# Reshaping a minibinder against a carboxypeptidase regulatory-like domain

The target is a carboxypeptidase regulatory-like domain-containing protein from a Xanthomonadales bacterium, possibly represented here by a single domain. Its binding site spans several strands and neighboring loops.

Target sequence: MSDPVTGAIRGSVTDTQGEDLPGVTVTLKGLSNSQPTKVVVSDAEGQFRFLGLPPGQYEVIAQMAGFSPFDDRDVYVRIDQTTQVRVVLSPNHME

Starting minibinder, 75 residues: SLYLSYKEGMKAFAAVMEKFPDGISEKAAKVKQKILKAAQEGRITKREFVELAKEAFSDEMVKEFKKVFGLDDEQ

Folding the sequences together gives this model.
């Protein structure tokens, strides 16, 4: 049974054409709490998630070779809620 | 041939990492970036991918990469 004192982040990673990007490194850092850095990889549909998170402010960084990094420091997690993060990555060589 | 395309590399990481929801170390993330850069440049085989992954990925994860690439057999 889930514990209602935590929340979650889930999200999607696409390129600028809207195509799902599998295999993207997504890093989560707690900014307002003691949450250790977590690193996951986007799945075959470009989806990622972080479960069991204490409430607070977080930074989400998405990185993939060949793309400019994404960095959002205004991600807030609340008890019993799933915060959605939409990541769009631009290819480096298409500047 | 056993050469790895950039797209094959991305799909392999996605497929394997779905089985490990706790994620990877920051060192493994750096090795992943190195592997995919080499694949983008056409400079890495599937076997070389696995050898580099051993530097930072767990034995269980490396076993899964071998399965994805069909390297449970010889060669």
């Amino acid at each position: 049974m889930s514990d209602p004192v935590t929340g979650a982040i889930r999200g999607s990673v696409t390129d600028t054409q809207g195509e799902d990007l599998p295999g993207v490194t997504v890093t989560l850092k707690g900014l307002s709490n003691s949450q250790p850095t977590k690193v996951v990889v986007s799945d075959a549909e470009g989806q990622f998630r972080f479960l069991g998170l204490p409430p607070g402010q977080y930074e989400v960084i998405a990185q993939m070779a060949g793309f400019s990094p994404f960095d959002d420091r205004d991600v807030y997690v609340r008890i019993d809620q799933t915060t959605q993060v939409r990541v769009v990555l631009s290819p480096n060589h298409m500047e | 041939s056993l050469y790895l395309s950039y797209k094959e590399g991305m799909k392999a990481f996605a497929a394997v990492m779905e089985k490990f929801p706790d994620g990877i170390s920051e060192k493994a993330a750096k090795v992943k970036q190195k592997i995919l850069k080499a694949a983008q440049e056409g400079r890495i085989t599937k076997r070389e991918f696995v050898e580099l992954a051993k530097e930072a990925f767990s034995d269980e994860m490396v076993k899964e990469f071998k399965k994805v690439f069909g390297l449970d057999d010889e060669q």

The target's strands offer V39 and V41 for nonpolar packing, G23 and T25 for hydrogen bonding, and the acidic D43. Its loops add P22, T37, M64, A65 and G66.

All structures and binding effects described here are computed, not measured. Each round makes replacements in the current lead, the best design so far.

## Round 1: Y6->Q + M10->R + K32->Y

The Y6->Q + M10->R + K32->Y variant's predicted affinity is higher than the starting design's. Binder Q6 gives up tyrosine's packing but keeps its hydrogen bond to the target's A65 backbone. R10 still rests against target M64, and adds contact with G23 and a hydrogen bond to the P22 backbone.

Binder Y32 keeps lysine's bond to target G23 and also packs there. The bond to target T25 passes to binder Q33, while binder F13 meets target V41. All three replacements carry forward, their separate contributions unknown.

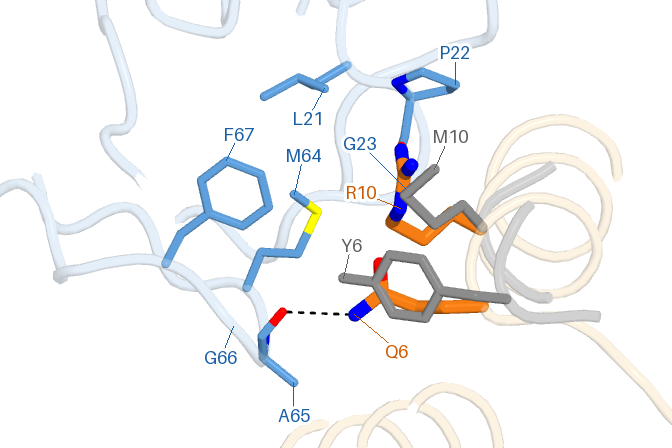
M10->R and Y6->Q near target P22, G23, M64 and A65, with old side chains gray, new ones orange and target residues blue. Each close-up shows one of several predicted models, with close polar atoms joined by dashes; the discussion ignores those that don't recur across predictions.

## Round 2: I24->M + L36->M

The computed outcome of I24->M + L36->M is a gain in binding. Binder M24 preserves the packing and backbone pairing with target V39. Where binder L36 only grazed the site, M36 reaches target M64, as binder Q6 and Y32 now do. Fuller burial of that nonpolar side chain may explain the gain. Both replacements stay.

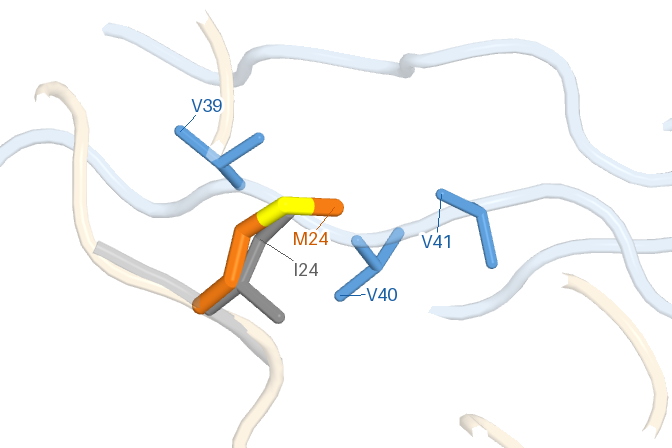
I24->M beside target V39, V40 and V41.

## Round 3: A14->V + G23->M

With A14->V + G23->M, modelled binding goes down. Binder V14 adds target A44 to alanine's contacts with P22 and D43, and binder M23 reaches target K38 and V40. Meanwhile, binder E18 escapes the like charge of target D43 but loses its packing there and its hydrogen bond to the A44 backbone. The added contacts apparently do not compensate, and the current lead stands.

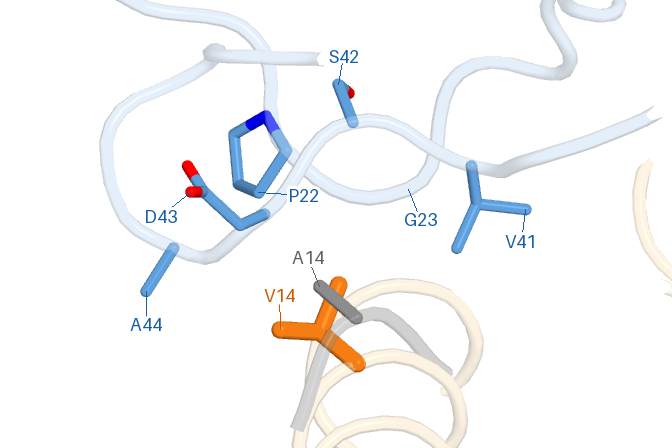
A14->V near target P22, D43 and A44.

## Round 4: Q6->F + G23->N

Judged against the current lead, Q6->F + G23->N confers greatly diminished predicted binding. The variant cannot be placed reliably, so its contacts are unknown. Phenylalanine cannot reproduce glutamine's hydrogen bond to target A65, and replacing the binder's loop glycine may also matter.

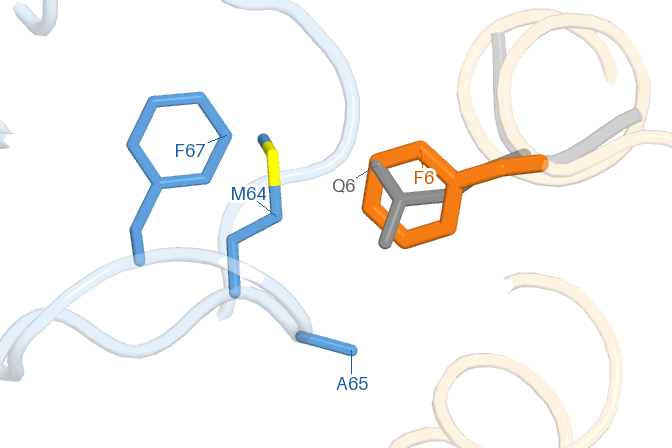
Q6->F near target M64, A65 and F67.

## Round 5: M17->T + E26->N

The M17->T + E26->N variant's expected affinity is far lower than the current lead's. Binder T17 still touches target V41, while N26 largely loses glutamate's contact with target T37. These small shifts hardly explain the drop, though threonine's short, branched side chain may suit the helix poorly.

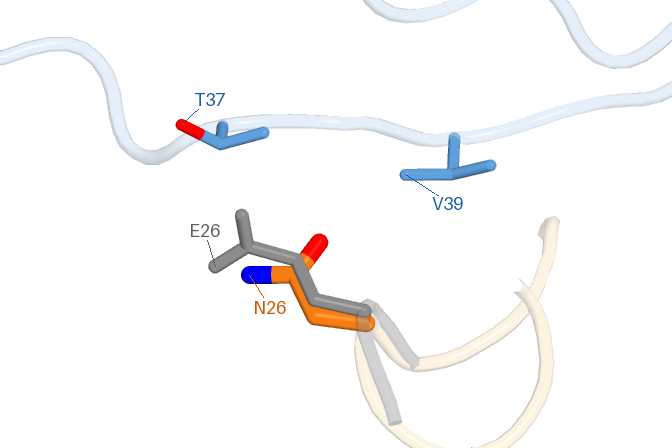
E26->N near target T37 and V39.

## Round 6: R10->K + K11->R + A29->K

The predicted outcome of R10->K + K11->R + A29->K is a large loss of binding, with no dependable bound arrangement. Lysine keeps arginine's charge but may miss its hydrogen bond to target P22. Binder K11 and A29 only skim the target, and larger residues might crowd it.

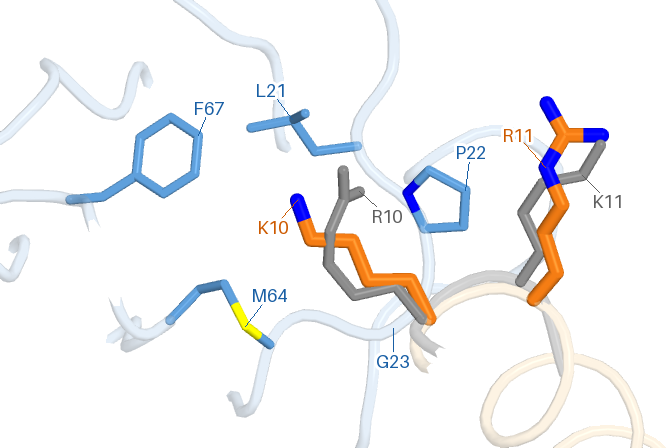
R10->K and K11->R, overlaid on the current lead's pose, near target P22, G23 and M64.

## Round 7: M17->R + Q40->R

With M17->R + Q40->R, computed binding falls sharply, and the binder's placement becomes uncertain. In the current lead, M17 lies against target V41 and Q40 hydrogen-bonds to the target's G66 backbone. Burying a charge against valine is one plausible cost.

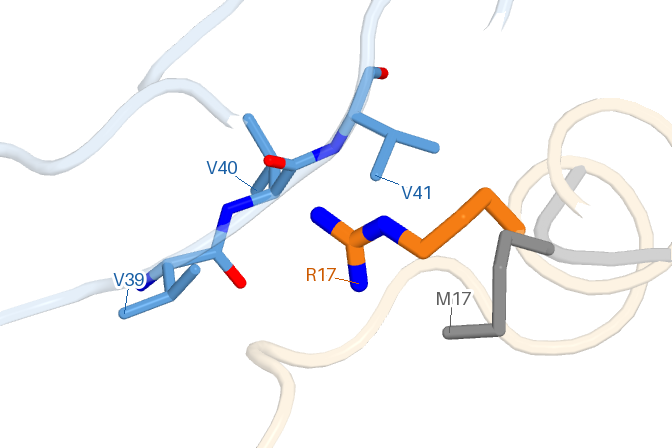
M17->R, overlaid on the current lead's pose, beside target V39, V40 and V41.

## Round 8: R10->K + K11->Q + Y32->F

Against the current lead, R10->K + K11->Q + Y32->F confers much weaker modelled binding. No trustworthy complex emerges. Phenylalanine lacks the hydroxyl that lets binder Y32 bond to target G23, and lysine again puts the bond to target P22 at risk.

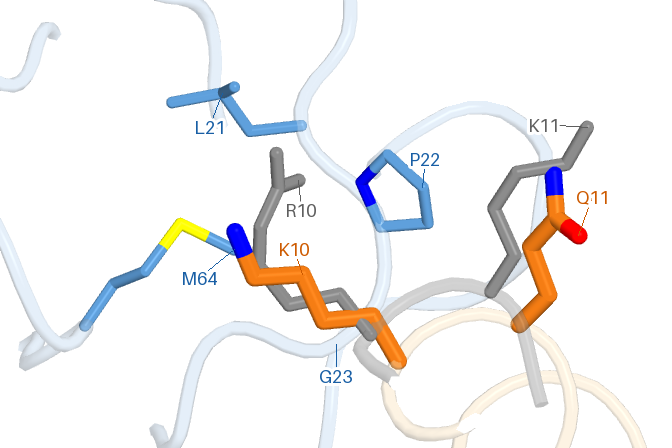
R10->K and K11->Q near target L21, P22, G23 and M64.

## Round 9: L2->K + Q40->L

The L2->K + Q40->L variant's predicted affinity exceeds the current lead's. Binder position 40 trades its hydrogen bond to target G66 for packing against A65, whose methyl group suits leucine. Binder position 2 makes no lasting contact either way, though an indirect contribution is possible. Both replacements are kept.

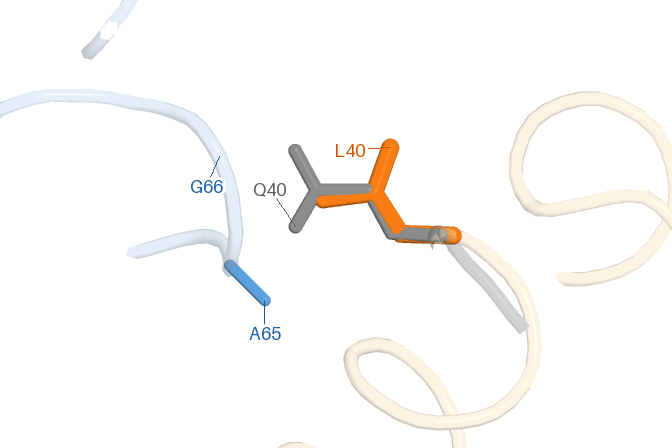
Q40->L beside target A65 and G66.

## Round 10: E26->L + K34->E

The computed outcome of E26->L + K34->E is no real change in binding. Binder L26 only brushes target T37 and V39, and binder position 34 stays off the interface. Glutamate's contact with T37 thus looks dispensable, which casts suspicion on M17->T in round 5. Neither replacement is adopted.

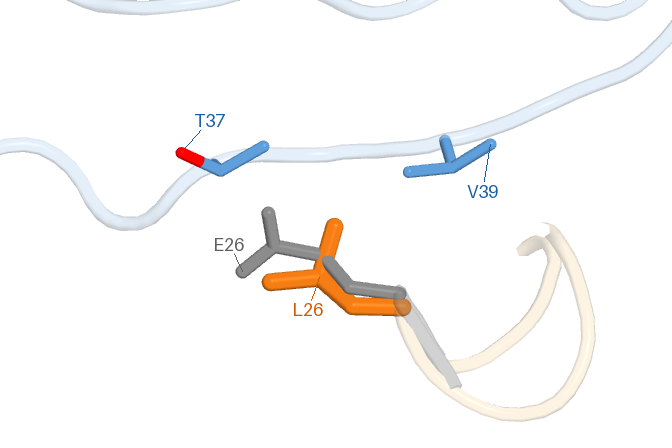
E26->L near target T37 and V39.

## Round 11: E18->Q + L40->R

With E18->Q + L40->R, predicted binding drops steeply, leaving no credible bound structure. Neutralizing binder E18 should ease repulsion from target D43 and E45, but arginine puts a charge where leucine covered target A65. Both variants with R40 fare badly, suggesting a poor fit there.

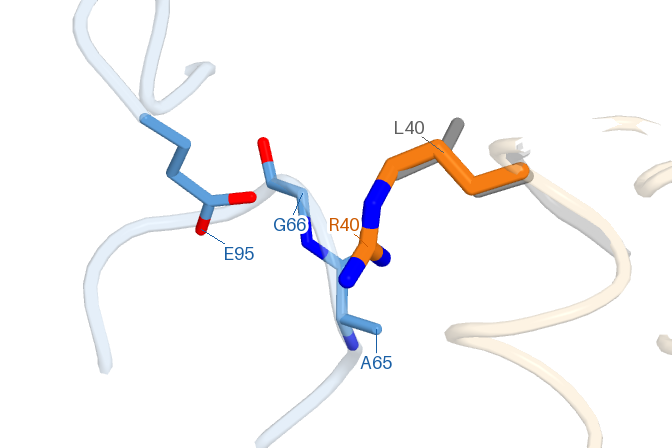
L40->R, overlaid on the current lead's pose, near target A65, G66 and E95.

## Round 12: R10->L + Q33->Y

Relative to the current lead, R10->L + Q33->Y confers diminished computed binding. Binder L10 still touches target G23 and M64 but loses the bond to P22. Binder Y33 packs against target M64 and A65, forfeiting glutamine's bonds to T25 and the Q63 and A65 backbones. Binder Q6, Y32 and M36 also lose contact with M64. The new packing seems a poor exchange.

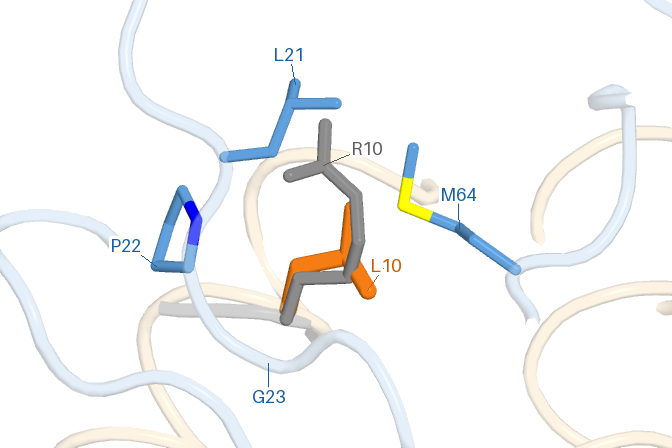
R10->L near target P22, G23 and M64.

## Round 13: A14->P + E18->Q

The A14->P + E18->Q variant's modelled affinity is lower than the current lead's. Binder P14 adds contacts with target G23 and S42, but Q18 leaves the interface and binder R10 loses its bond to target P22. Proline may distort the helix, outweighing any relief from charge repulsion.

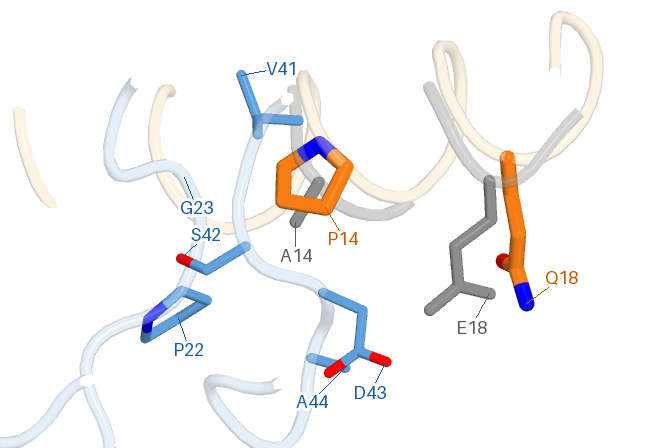
A14->P and E18->Q near target P22, G23, S42 and D43.

## Round 14: F13->L + Y32->F

The expected outcome of F13->L + Y32->F is a severe loss of binding, with the interface unresolved. Leucine shrinks the binder side chain touching target V41, and phenylalanine again removes the hydroxyl that bonds to target G23. The parallel with round 8 implicates that hydroxyl without isolating it.

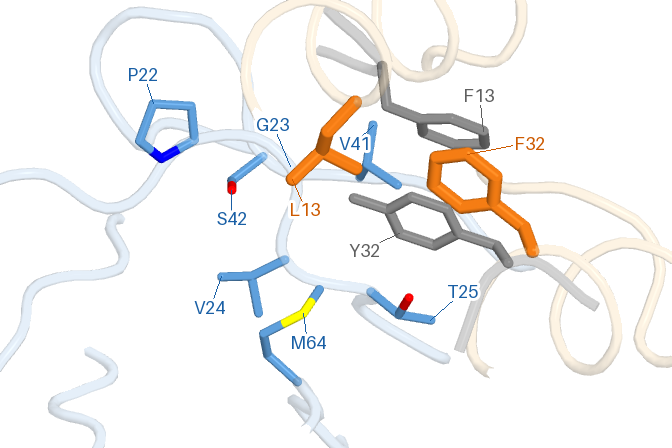
F13->L and Y32->F, overlaid on the current lead's pose, near target G23, V41 and M64.

## Round 15: Q6->W + A14->Y

With Q6->W + A14->Y, predicted binding goes far down. Binder W6 touches target M64 and F67 but loses the bond to A65, while Y14 trades target D43 for G23 and A44. Binder F13 and M36 lose their contacts with target V41 and M64, respectively, suggesting that the large rings disturb the fit.

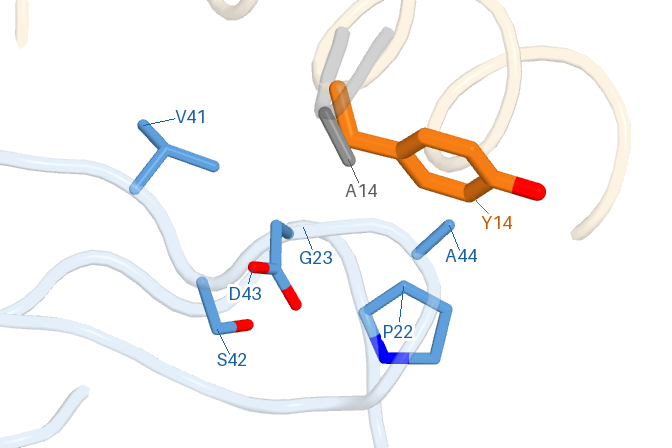
A14->Y near target P22, G23, D43 and A44.

## Round 16: F13->A + A38->L + E55->K

Judged against the current lead, F13->A + A38->L + E55->K confers improved modelled binding. Binder A13 scarcely reaches target V41, while binder A29 now settles against target V39. Binder positions 38 and 55 make no stable target contact before or after. The helices may sit differently, but the contacts leave the gain largely unexplained. All three replacements carry forward.

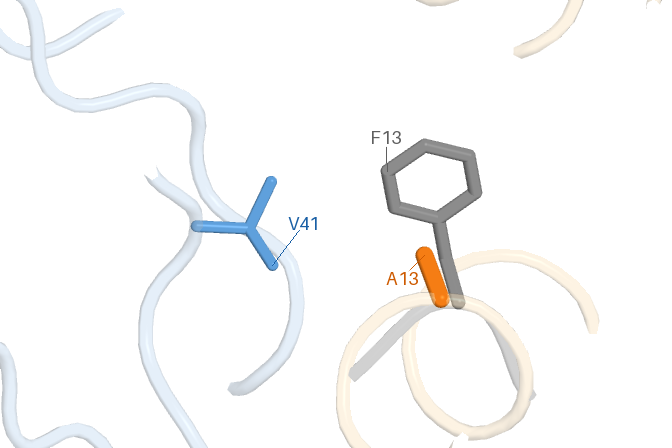
F13->A beside target V41.

## The resulting design

The best design combines the replacements from rounds 1, 2, 9 and 16. It has a confidently modelled interface and is predicted to bind far better than the start.

Final sequence: SKYLSQKEGRKAAAAVMEKFPDGMSEKAAKVYQKIMKLALEGRITKREFVELAKKAFSDEMVKEFKKVFGLDDEQ

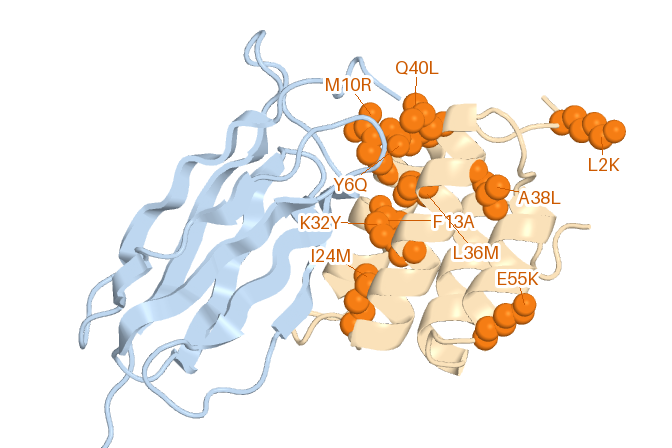
The whole final complex, with the target pale blue, the binder pale orange and side chains that differ from the start as orange spheres.

## What this target wants from a binder

Because every round combines replacements, preferences at single positions are inferences. The predictions favor side chains that hydrogen-bond to the target's backbone: binder Q6 to A65, R10 to P22 and Y32 to G23. They also favor keeping binder Q33 polar.

Around these bonds, they favor nonpolar packing: binder M17 on target V41, M24 and A29 on V39, M36 on M64, and L40 on A65. Binder position 24 also pairs its backbone with V39. Small alanine suits binder position 14, against target P22 and D43, and is accepted at 13, while position 26 tolerates leucine.

On the binder, the predictions disfavor aromatic rings at 6 or 33, lysine or leucine at 10, bulk or proline at 14, threonine or arginine at 17, and arginine at 40. They also argue against giving up the loop glycine at 23 or the hydroxyl at 32.